Student: What does the starting design look like, and how does it sit on its target?

The target, an HTH araC/xylS-type domain-containing protein from an unclassified Pedobacter: MVLFKDHDVIGKLMDLIEVHFREQKNPGFYANQLNMTLWRINRLARIYHQKTVYQLVQDRIHREAELLLRTTLMTAKEIAFEVGVCDPAYFSNCFKRVTGLTPLKYREKTCSSFLTRPSAKGFRP

The starting binder: GLRAFRRLVRRLLARAGLTFLSPEELRELEEPLVQYYVEALAAGDDDEPTPDDVAGLVISYAAERAAENGGSFDPERVERVAEELVAEARAE

Modelled complex:
């Protein structure tokens, strides 16, 4: 029964994305791994996540980039390499398209928000 | 149909602002996109591709080329042109 298997397929897709997002950006790879046409897996992805396979992969890349910006001192170039984007300028442009901020400004804003947060004990002149 | 889809792909590649790619490289993108549609027809998939389906593939291939060659392009333009071309086809 193909309809009852659709939920399992989406789970497998998300698992494949988690394993492969750094090296496999082409949605056709994911479709091939699932032995499905790209158009059918995109239909299912839209039903369950309101996104195409391509968009889901980009979301995972973006979440990793945000995490690395918040939790490491890696440069934008190093982060781009880590998430599998060879061109740092392309990475930075894509990051800015999604967040409205360059990677540097995103890190500054998240650190600035943390640093400007009132503490219970520390008022500053 | 297939002929209409191939025309959509050609128009998208021509209008998407992928100027860092040679004409040969653009033609190389066309055939894999058309093949995905052919495979769907052969599998009996009755859904028509959406603008997002086509745009995602184009962006993925263009991004790989940009990463290799140091070029750049605007993924939002690819998405916008795909939506415009579908809207134009509906008005016909």

Tutor: Every structure and outcome here comes from prediction, with no binding measured. This helical minibinder gathers Tyr36, Pro49 and Leu57 around target Trp39, while its Asp47 and Asp53 pair with target Arg43 and Arg46. Farther along, binder Ile59 and Ser60 meet target Tyr54, and binder Pro75 rests on target Tyr90.

Student: What does glutamine 35 to arginine do in the binder's second helix?

Tutor: Computed binding holds level. Neither side chain keeps a steady contact with the target, and the starting design remains the parent.

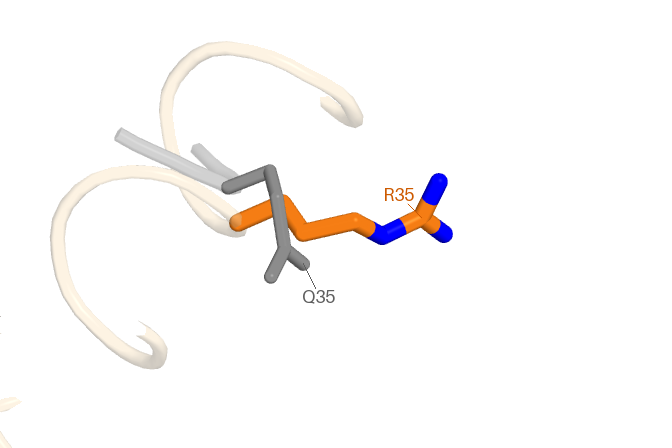
Glutamine 35 to arginine, with no target residue near enough to draw; close-ups show old side chains gray, new ones orange and target residues blue. Here and below, any dashes link polar atoms that lie close in one sampled model; the discussion ignores those that don't recur across predictions.

Student: And tyrosine 36 to phenylalanine with aspartate 45 to methionine?

Tutor: That design is a poorer predicted binder. In the parent, Tyr36 lies against target Gly28, Leu38 and Trp39, and loop residue Asp45 hydrogen-bonds to target Thr37. Both replacements remove polar groups, but the new placement is uncertain and neither can be blamed alone.

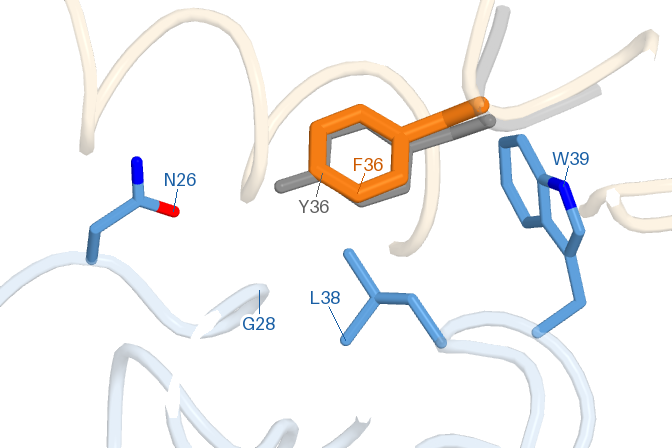
Tyrosine 36 to phenylalanine, with target Asn26, Gly28, Leu38 and Trp39.

Student: Valine 54 to isoleucine, together with phenylalanine 73 to glycine?

Tutor: A large predicted loss, with no reliable docking. Val54, in helix three, has no lasting target contact, and loop residue Phe73 only grazes target Tyr90. Those contacts explain little; added bulk or a floppier loop might disturb the binder's own shape.

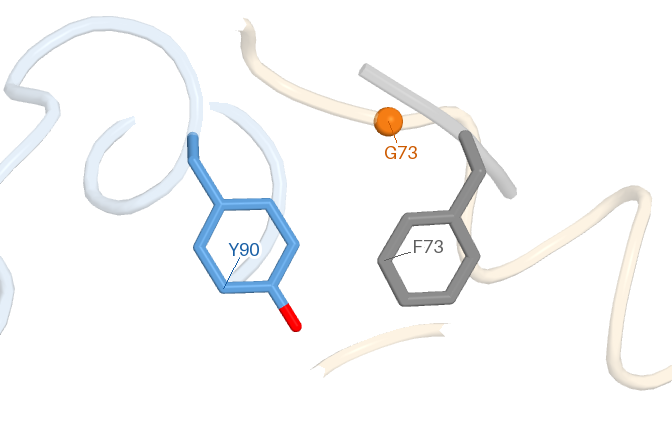
Phenylalanine 73 to glycine, laid onto the parent's pose, with target Tyr90.

Student: What about leucine 57 to glutamine, in helix three?

Tutor: Predicted affinity decreases sharply. Leucine nestles against target Pro27, Leu38 and Trp39, whereas the glutamine design finds no dependable position. A polar amide probably suits that greasy patch badly.

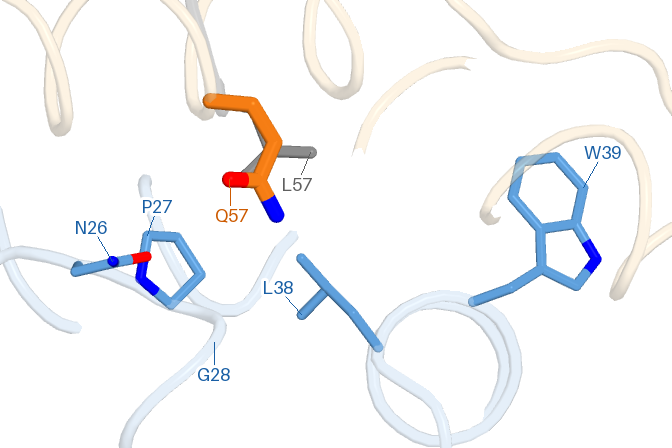
Leucine 57 to glutamine, with target Asn26, Pro27, Gly28, Leu38 and Trp39.

Student: Next door, glycine 56 to proline?

Tutor: Computed binding goes down. Glycine just brushes target Tyr54, and with proline the arrangement becomes uncertain. Proline lacks the backbone hydrogen that helices use for bonding, so it may distort helix three.

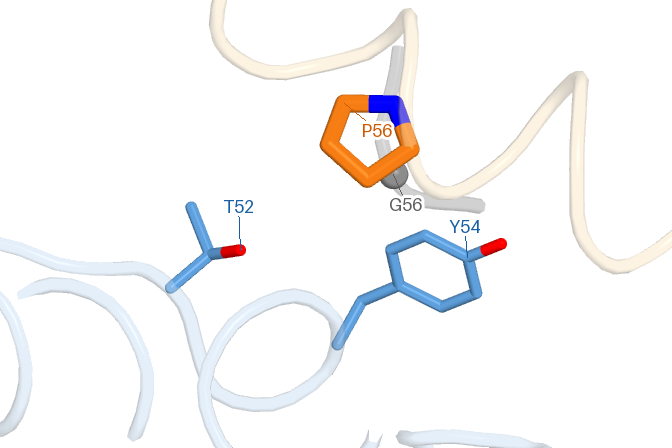
Glycine 56 to proline, with target Thr52 and Tyr54.

Student: How does glutamate 68 to arginine fare, later in that helix?

Tutor: It is predicted to bind better and becomes the parent. Neither residue steadily touches the target, so the effect seems indirect. Elsewhere, binder Glu39 gains hydrogen bonds to the backbone of target Leu38 and Trp39, and binder Asp47 settles against that tryptophan.

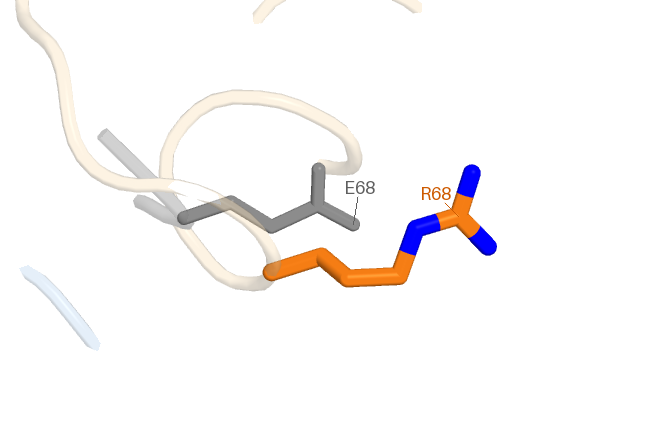
Glutamate 68 to arginine, with no target residue close enough to show.

Student: And valine 86 to phenylalanine, in helix four?

Tutor: Predicted affinity increases, and this is carried forward too. The contacts don't say why: the position stays off the interface, and binder Ala67 even loses touch with target Cys86.

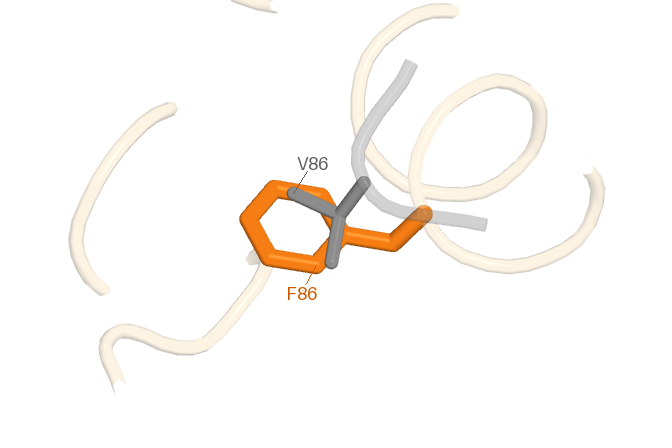
Valine 86 to phenylalanine, with no target residue within drawing range.

Student: What happens with tyrosine 36 to asparagine?

Tutor: It is a far poorer predicted binder. The parent's tyrosine covers target Leu38 and Trp39 and hydrogen-bonds to target Asn42; asparagine keeps only the tryptophan contact. Binder Glu39 also loses its backbone bonds, though other contacts form. The broad ring probably supports this whole region.

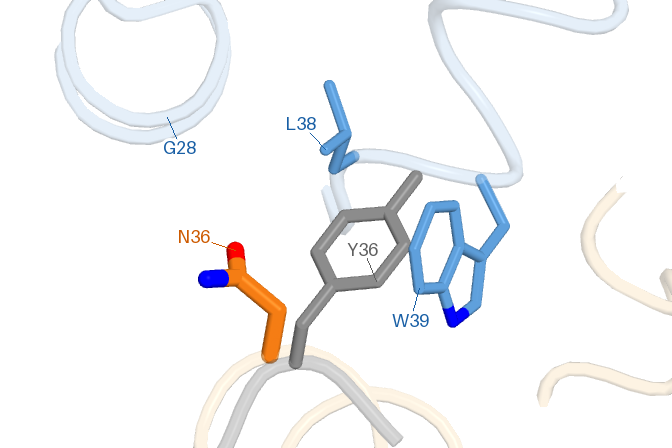
Tyrosine 36 to asparagine, the old binder laid onto the new pose, with target Gly28, Leu38 and Trp39.

Student: Glutamate 39 to leucine, plus aspartate 45 to tyrosine?

Tutor: Computed binding drops steeply, and no trustworthy pose emerges. Glu39, in helix two, bonds to the target's backbone, which leucine's side chain cannot do. Asp45 by now hydrogen-bonds to target Trp39 and forms a salt bridge with target Arg43, a pairing that needs its charge. Either loss could matter.

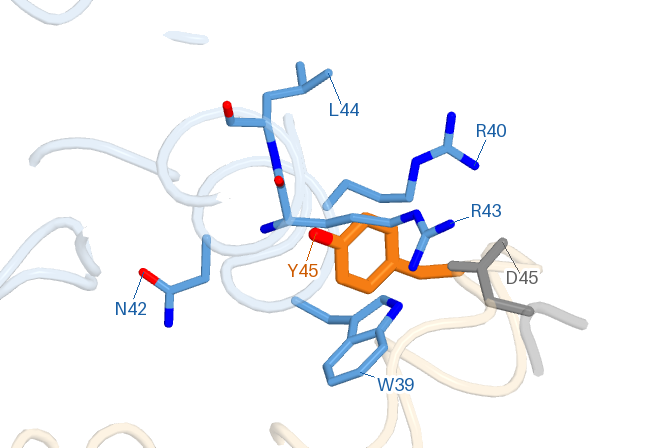
Aspartate 45 to tyrosine, laid onto the parent's pose, with target Trp39, Arg40, Asn42, Arg43 and Leu44.

Student: Isoleucine 59 to leucine, in helix three?

Tutor: A predicted gain, giving a new parent. Both side chains press against target Tyr54. Leucine branches farther from the backbone, which may fit the ring better or steady the helix.

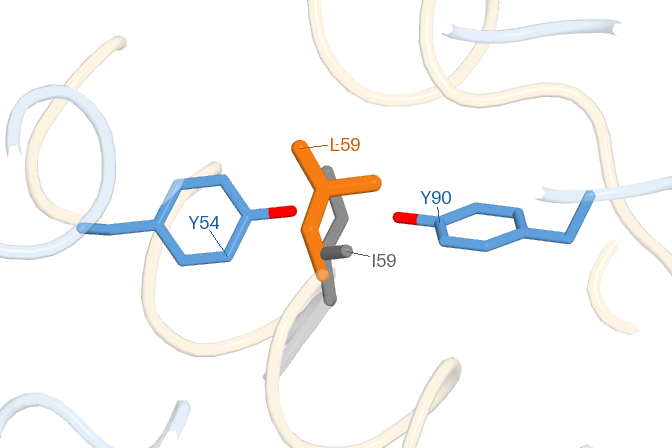
Isoleucine 59 to leucine, with target Tyr54 and Tyr90.

Student: And asparagine 69 to glutamine, toward that helix's end?

Tutor: Predicted affinity is about the same, so the parent stays. Neither amide engages the target consistently.

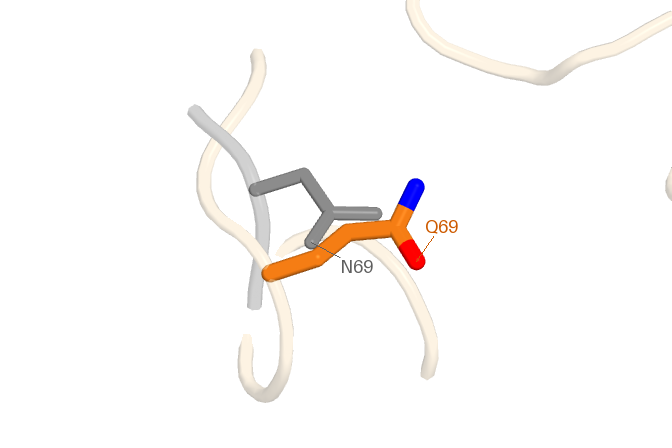
Asparagine 69 to glutamine, with no target residue nearby to draw.

Student: What of aspartate 45 to glycine with aspartate 47 to glutamine?

Tutor: The design is predicted to bind much worse. Both loop aspartates touch target Trp39 and form salt bridges with target Arg43. Glycine holds no steady contact, glutamine offers only a hydrogen bond to the arginine, and binder Pro49 leaves the tryptophan as binder Ala43 meets it. Losing negative charge is a likely cause, though the replacements can't be separated.

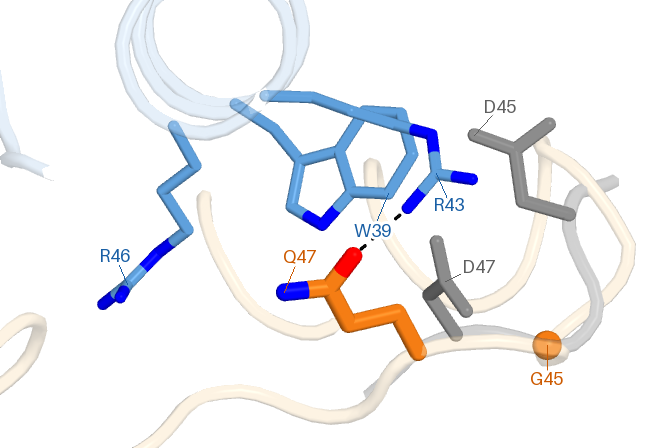
Aspartate 45 to glycine and aspartate 47 to glutamine, with target Trp39, Arg43 and Arg46.

Student: Proline 75 to phenylalanine, in helix four?

Tutor: Computed binding hardly moves, and proline stays. It touches target Tyr90, while phenylalanine also reaches target Asn93, Cys94 and Arg97. Wider contact need not bring a predicted gain.

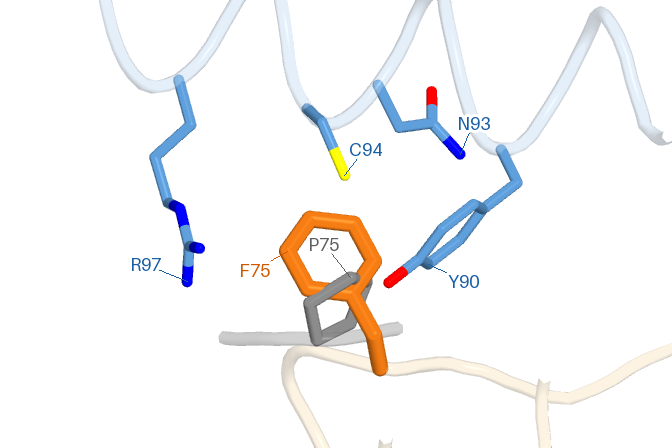
Proline 75 to phenylalanine, with target Tyr90, Asn93, Cys94 and Arg97.

Student: Back in the loop, glutamate 48 to isoleucine?

Tutor: That gives a predicted loss. Either residue only skims target Trp39, but binder Asp45 stops packing against target Arg43. Perhaps the loop shifts, or its negative charge matters near the target's arginines.

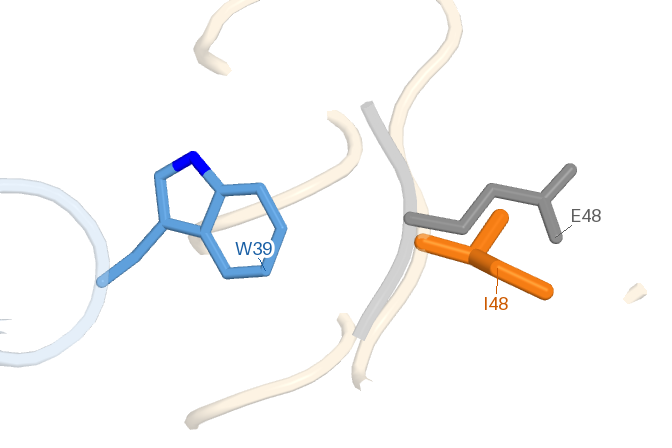
Glutamate 48 to isoleucine, with target Trp39.

Student: And glutamate 79 to arginine, in helix four?

Tutor: Predicted affinity is essentially unchanged, and the parent is kept. A salt bridge with target Arg97 gives way to neighboring positive charges, so that bridge apparently contributes little.

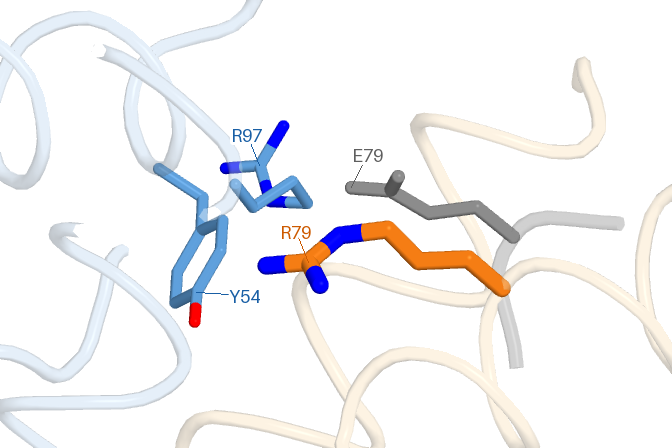
Glutamate 79 to arginine, with target Tyr54 and Arg97.

Student: Proline 32 to glutamine, combined with glutamine 35 to arginine?

Tutor: This is a better predicted binder and takes over as parent. Neither position holds a target contact before or after. Removing proline might regularize helix two, but although Arg35 alone made no difference earlier, Gln32 never appears alone, so the credit stays with the pair.

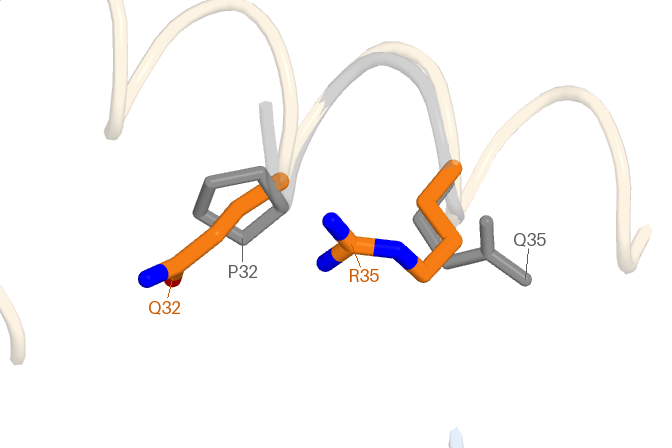
Proline 32 to glutamine and glutamine 35 to arginine, with no target residue close enough to draw.

Student: Tyrosine 36 to phenylalanine with serine 60 to valine?

Tutor: Computed binding stays much the same, and neither is adopted. Phenylalanine still covers target Leu38 and Trp39, but the hydrogen bond to target Asn42 passes to binder Asp53, and binder Glu39 loses its bond to target Leu38. Valine, in helix three, adds target Lys25, Asn26 and Pro27 to serine's contact with Tyr54. The hydroxyl at 36 looks dispensable here, although opposing effects could cancel.

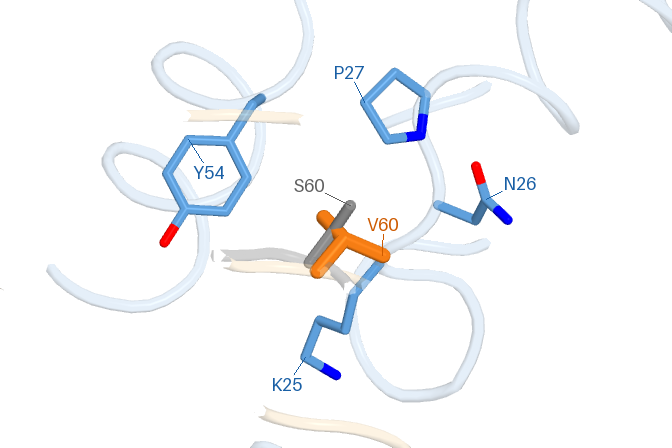
Serine 60 to valine, with target Lys25, Asn26, Pro27 and Tyr54.

Student: Which design comes out best overall?

Tutor: The one carrying Gln32, Arg35, Leu59, Arg68 and Phe86. It is predicted to bind far better than the start, with a confidently modelled interface.

Its sequence: GLRAFRRLVRRLLARAGLTFLSPEELRELEEQLVRYYVEALAAGDDDEPTPDDVAGLVLSYAAERAARNGGSFDPERVERVAEELFAEARAE

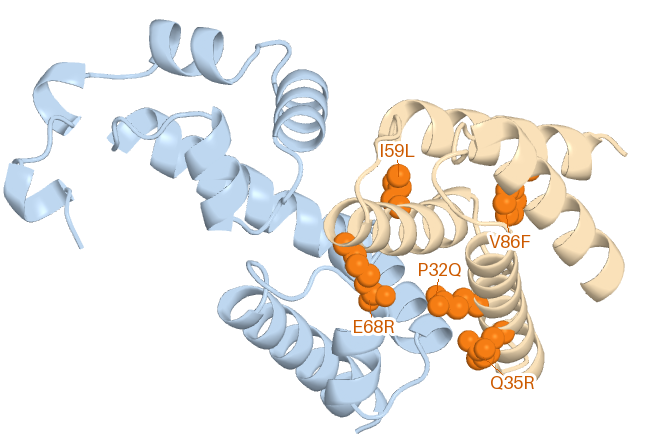
The whole final complex, target pale blue and binder pale orange, with side chains that differ from the start as orange spheres.

Student: So what does this target want from a binder?

Tutor: The predictions favor an aromatic ring at binder position 36 and nonpolar leucine at 57, covering the patch around target Leu38 and Trp39, with leucine at 59 against target Tyr54. They also favor acidic partners: binder Glu39 at the target's backbone, and Asp45, Asp47 and Asp53 facing target Arg43 and Arg46, though the evidence for these comes from paired replacements or contacts alone.

Extra bulk at binder position 75 brings no predicted benefit, and the charge at 79 seems to matter little. Positions off the interface deserve attention, since most retained replacements lie there. The predictions argue against small polar residues like asparagine at 36, glutamine at 57, proline at 56, and stripping negative charge from the loop spanning 45 to 48.